# Antibody Fv variants against the FAD assembly factor SdhE

Target, SdhE from Betaproteobacteria: MTAYDPIELKRIRWRSRRGLLELDLVLEKFFAGPFDQLAPAQIDAYRRLLDLPDTDFLDVVNGKADLDDSELMAIVAILRSL

Starting Fv, with heavy (HC) and light (LC) chains each numbered sequentially: VH: QVQLQESGPGLVKPSETLSLTCTVSGFSVSGYLNHWVRQAPGKGLEWLGVIFFTGSTNYNTPFTSRLTISVDTSKNQFSLKLSSVTAADTAVYYCARAERRAFDHWGQGTLVTVSS VL: EIVLTQSPDFQSVTPKEKVTITCRASQSVRNDLHWYQQKPDQSPKLLIKHASTLQSGIPSRFSGSGSGTDFTLTINSLEAEDAATYYCQQQDLSPITFGQGTKLEIK

All structures and binding effects described here, however plausible, were computed and not measured.

## 1. LC R30E/S94P

LC R30 in CDR-L1 formed a salt bridge with target D51 and lay near target R15, while LC S94 in CDR-L3 rested against target W14. The predicted outcome of R30E/S94P was a loss of binding. The mutant could not be placed reliably on the target. Repulsion from D51 or a proline-constrained loop may have been responsible. The starting design remained the parent.

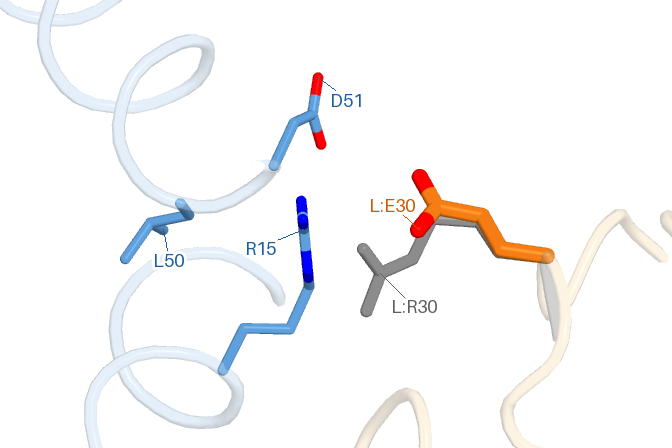
LC R30E overlaid on the parent's pose near target R15, L50 and D51, with the old side chain gray, the new one orange and target residues blue. Dashes in these pictures mark polar contacts in a single prediction; the discussion ignores those that don't recur across predictions.

## 2. HC F52M/LC D92E

HC F52 in CDR-H2 contacted target W14 and R17, and LC D92 in CDR-L3 paired with target R15. With F52M/D92E, predicted binding came out about equal to that of the parent, which was retained. M52 kept only the R17 contact, whereas E92 preserved the salt bridge and added a backbone hydrogen bond to W14, possibly offsetting that loss.

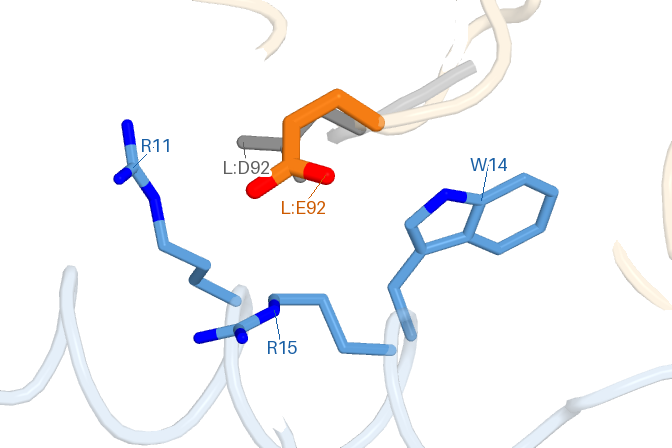
LC D92E with target R11, W14 and R15.

## 3. HC N58D

HC N58 in CDR-H2 lay against target W14. The computed effect of N58D on binding was an improvement, and the mutant became the parent. D58 still touched W14, while HC L33 gained contact with target R17 and HC F53 with target L20. Aspartate adds negative charge with little change in shape, which probably suited this arginine-rich surface, although it formed no salt bridge.

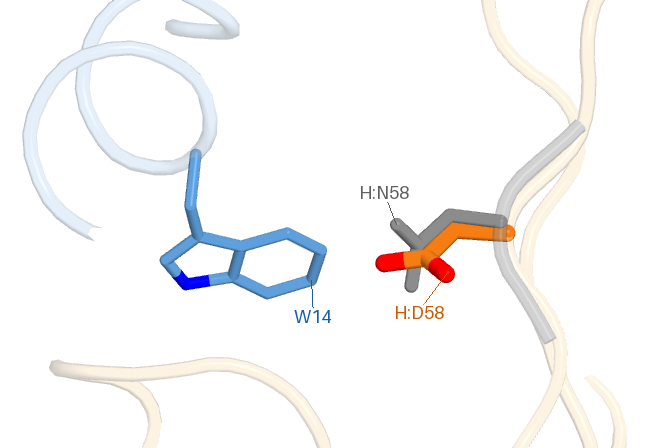
HC N58D beside target W14.

## 4. HC F52Q/S56Y

In CDR-H2, HC F52 packed against target W14 and R17, and HC S56 only grazed R17. Our calculations indicated that F52Q/S56Y was neutral toward complex formation, so it was not adopted. Q52 hydrogen-bonded to target R17 and D24, and Y56 leaned on R17. These gains may have been cancelled as position 52 lost W14 and HC F53 lost target G19, L20 and D24.

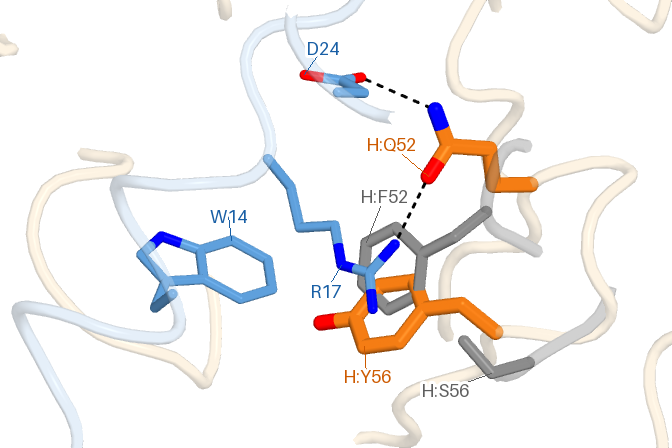
HC F52Q/S56Y with target W14, R17 and D24.

## 5. HC L33I/LC Q91Y

HC L33 in CDR-H1 touched target R17 and G19; LC Q91 in CDR-L3 held target W14 through packing and a backbone hydrogen bond. Given L33I/Q91Y, the model expected improved binding, and both replacements were carried forward. Y91 kept both W14 interactions, while I33 only brushed target G19 and D24. The benefit may have been indirect, since HC R101 in CDR-H3 gained a salt bridge with target D54 and a hydrogen bond to the target R18 backbone. Neither replacement could be credited alone.

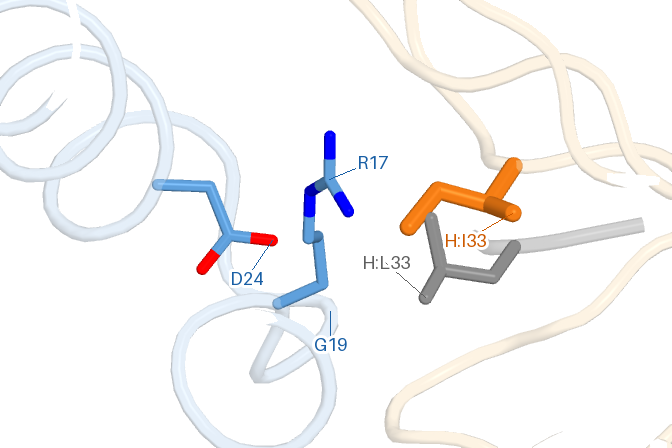
HC L33I with target R17, G19 and D24.

## 6. HC R101G/LC D92M

HC R101 bonded to target D54 and the R18 backbone, despite lying near the positive charge of R18, and LC D92 paired with target R15. The predicted outcome of R101G/D92M was a large loss of binding, and the parent stood. No dependable bound structure emerged. Both replacements removed a charge used in a salt bridge, and glycine may also have loosened CDR-H3.

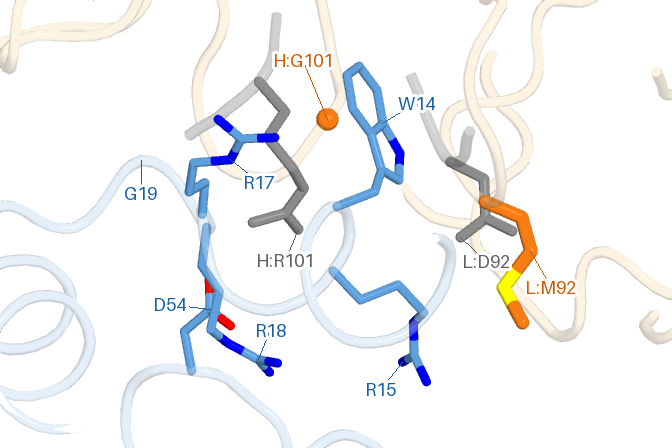
HC R101G/LC D92M with target W14, R15, R17, R18, G19 and D54.

## 7. HC R101K/LC R30W

HC R101 engaged target R18 and D54, while LC R30 lay against target R15 despite their like charges. With R101K/R30W, modelled binding came out far weaker than for the parent, and the pair was dropped. K101 scarcely reached target R15 and R17, and W30 made only marginal contact with target D51. Lysine may have lacked the reach and bonding geometry of arginine, or tryptophan may have fitted this charged patch poorly.

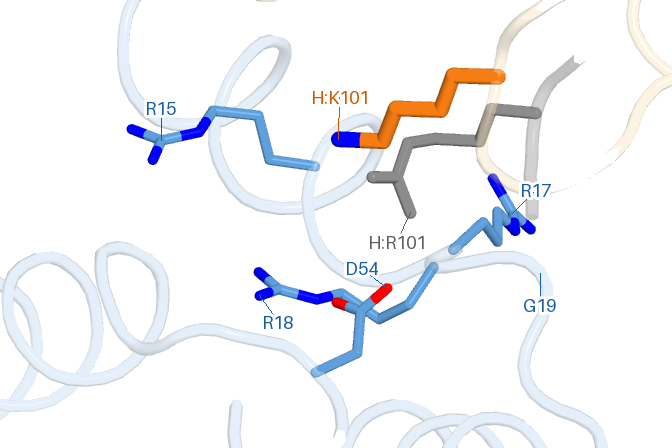
HC R101K with target R15, R17, R18, G19 and D54.

## 8. LC Y91L/I96F

LC Y91 and I96 in CDR-L3 both contacted target W14, with Y91 also providing a backbone hydrogen bond. The computed effect of Y91L/I96F on binding, judged against the parent, was a large reduction, and neither replacement was kept. The binding geometry was too uncertain to assign contacts. Moving aromatic bulk from position 91 to 96 plausibly distorted the surface that received W14.

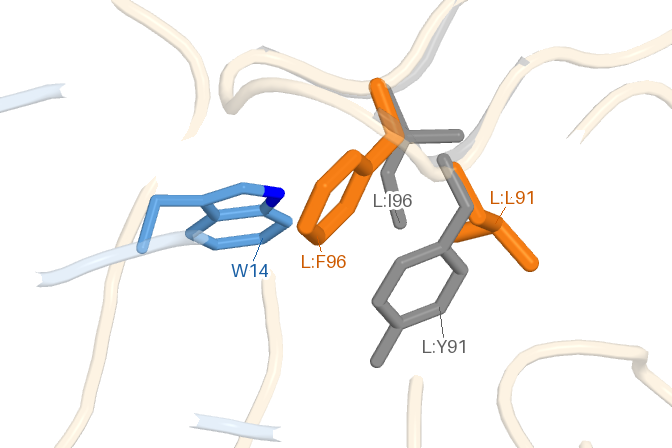
LC Y91L/I96F overlaid on the parent's pose beside target W14.

## 9. LC Y91R

LC Y91 met target W14 through packing and a backbone hydrogen bond. Our calculations indicated that Y91R was neutral toward complex formation, so tyrosine stayed. R91 preserved both interactions and hydrogen-bonded to the backbone of target W14 and R17. LC R30 gained a hydrogen bond to the target L50 backbone, but LC Q27 lost its bond to target R11. A long side chain with a flat, polar end apparently could stand in for tyrosine.

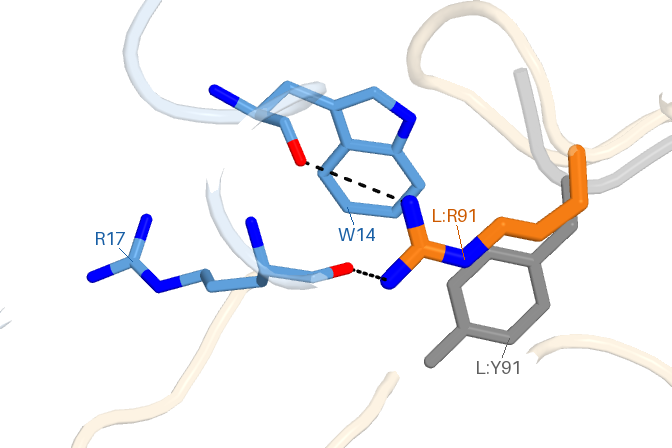
LC Y91R with target W14 and R17.

## 10. HC I33N/LC L93M

HC I33 lightly touched target G19 and D24, and LC L93 in CDR-L3 rested on target R11. Given I33N/L93M, the model expected essentially unaltered binding, and the parent was kept. N33 still grazed G19 and M93 still contacted R11, suggesting some tolerance at both positions. New hydrogen bonds from HC R100 and LC R30 to the target backbone may have been offset as R30 approached target R18 and HC F53 lost target G19 and L20.

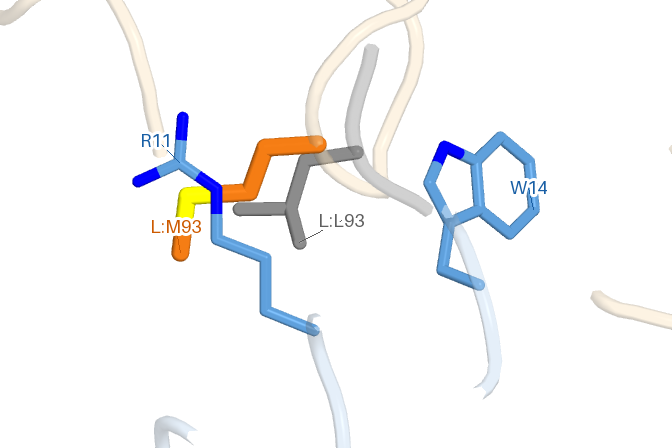
LC L93M with target R11 and W14.

## 11. LC Q27Y/R30E

In CDR-L1, LC Q27 hydrogen-bonded to target R11 and LC R30 lay against target R15. The predicted outcome of Q27Y/R30E was a loss of binding, leaving the parent unchanged. Y27 found no stable partner, and E30 formed a salt bridge with R15 but sat near the like charge of target D51. HC R101 also lost its bonds to target R18 and D54. These costs probably outweighed new CDR-L3 contacts with target K10.

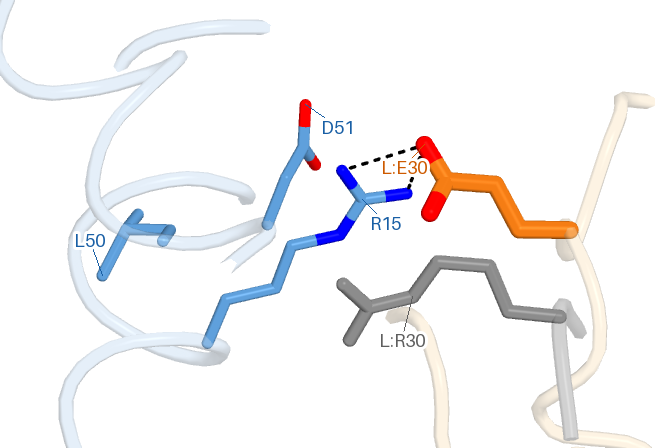
LC R30E with target R15, L50 and D51.

## 12. HC F52H/F53V

HC F52 contacted target W14 and R17, and HC F53 covered target G19, L20, L21 and D24. With F52H/F53V, predicted binding came out far stronger than for the parent, which this mutant replaced. H52 kept R17, and V53 kept all but L20. HC T54 gained contact with target D24 and a hydrogen bond to target E28, and LC L93 reached target K10. HC R100 and R101, however, lost their salt bridges with target D54, and R101 its bond to target R18. The smaller side chains may together have let CDR-H2 settle against the helix bearing D24 and E28.

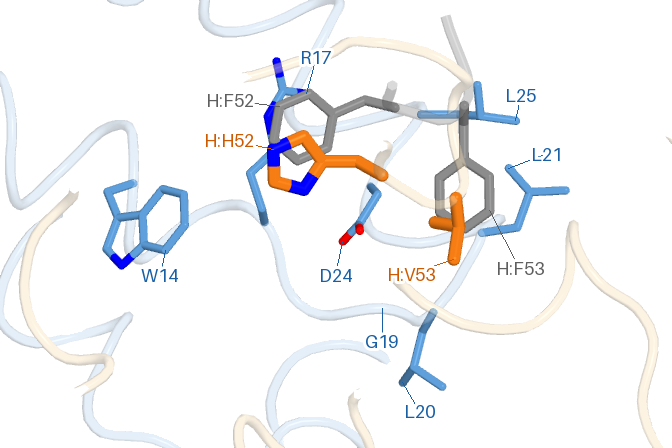
HC F52H/F53V with target W14, R17, G19, L20, L21, D24 and L25.

## 13. HC S56N/LC Y91Q

HC S56 now hydrogen-bonded to target R17, and LC Y91 lay against target W14. The modelled effect of S56N/Y91Q on binding was a large reduction, and the mutant was set aside. N56 bonded to target E28 instead, while Q91 kept the backbone hydrogen bond to W14 but not the packing. LC D32 and D92 gained salt bridges with target R15, which HC R101 also approached. The new bridges apparently could not repay the losses at W14 and R17.

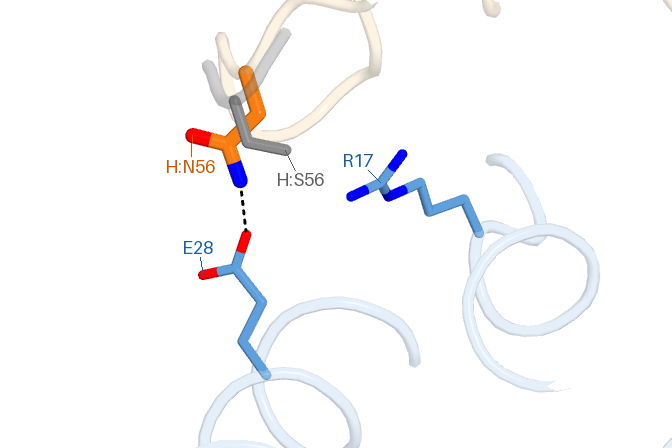
HC S56N with target R17 and E28.

## 14. LC Q27D

LC Q27 formed a hydrogen bond with target R11. Our calculations indicated that Q27D neither favored nor disfavored complex formation, and glutamine was retained. D27 made a salt bridge with the same arginine. The added attraction may have been spent on stripping water from the charged groups.

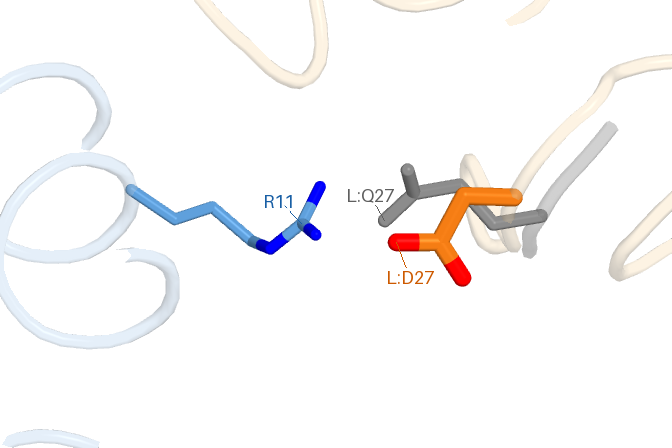
LC Q27D beside target R11.

## 15. HC S56R/LC Q27D

HC S56 and LC Q27 hydrogen-bonded to target R17 and R11, respectively. Given S56R/Q27D, the model expected about the same binding, and the parent stood. D27 again paired with R11, while R56 lay along target R17 and E28. Because Q27D alone was neutral, the added packing of R56 probably balanced the lost hydrogen bond and repulsion from R17.

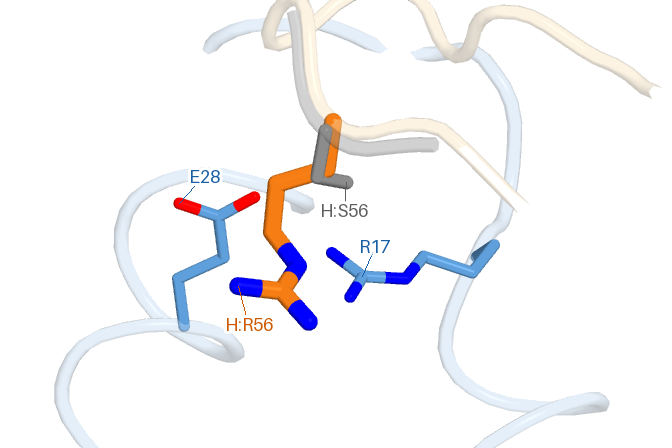
HC S56R with target R17 and E28.

## 16. HC S56T/LC Y91F

HC S56 bonded to target R17, and LC Y91 held target W14. The predicted outcome of S56T/Y91F was a loss of binding, and neither replacement was adopted. T56 and F91 reproduced the parent's interactions, so the contacts did not explain the result. The added methyl group or the missing tyrosine hydroxyl could have contributed.

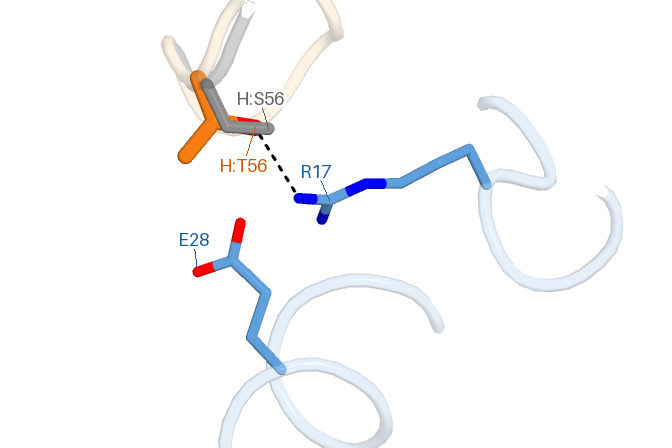
HC S56T with target R17 and E28.

## Final design and predicted preferences of SdhE

The best design was mutant 12, which carried HC L33I/F52H/F53V/N58D and LC Q91Y and was predicted to bind far better than the starting Fv.

Final sequence: VH: QVQLQESGPGLVKPSETLSLTCTVSGFSVSGYINHWVRQAPGKGLEWLGVIHVTGSTDYNTPFTSRLTISVDTSKNQFSLKLSSVTAADTAVYYCARAERRAFDHWGQGTLVTVSS VL: EIVLTQSPDFQSVTPKEKVTITCRASQSVRNDLHWYQQKPDQSPKLLIKHASTLQSGIPSRFSGSGSGTDFTLTINSLEAEDAATYYCQQYDLSPITFGQGTKLEIK

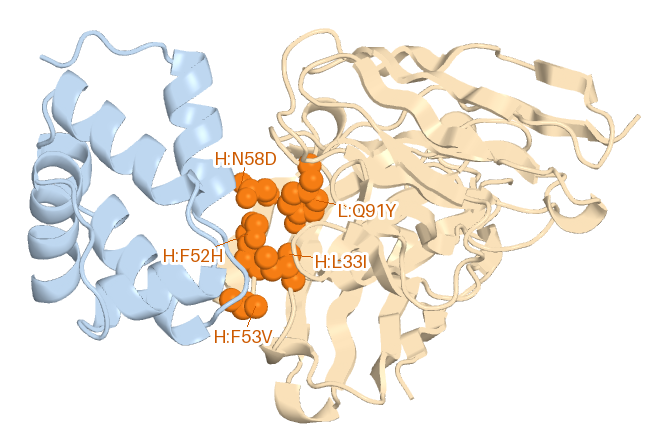
The final complex, with the target pale blue, the binder pale orange and side chains differing from the start as orange spheres.

The predictions favored enclosing target W14 with HC W47, V50 and D58 and LC Y91, S94 and I96. Aspartate at HC 58 was the only replacement shown to help alone. LC 91 accepted tyrosine or arginine, both large with polar ends, whereas mutants introducing leucine, glutamine or phenylalanine there fared worse, each alongside a second replacement.

In CDR-H2, the favored arrangement combined histidine at HC 52 against target R17 with a compact valine at HC 53 against target G19, L21 and D24. The small hydroxyl residues HC T54 and S56 bonded to target E28 and R17. Target R11 was served by glutamine or aspartate at LC 27, an acid at LC 92 and a hydrophobic side chain at LC 93.

On the evidence of paired replacements, the predictions argued against glutamate or tryptophan at LC 30, glycine or lysine at HC 101, and proline at LC 94 or phenylalanine at LC 96. Overall, they favored preserving the fit around target W14 and R17 over simply adding salt bridges or hydrogen bonds.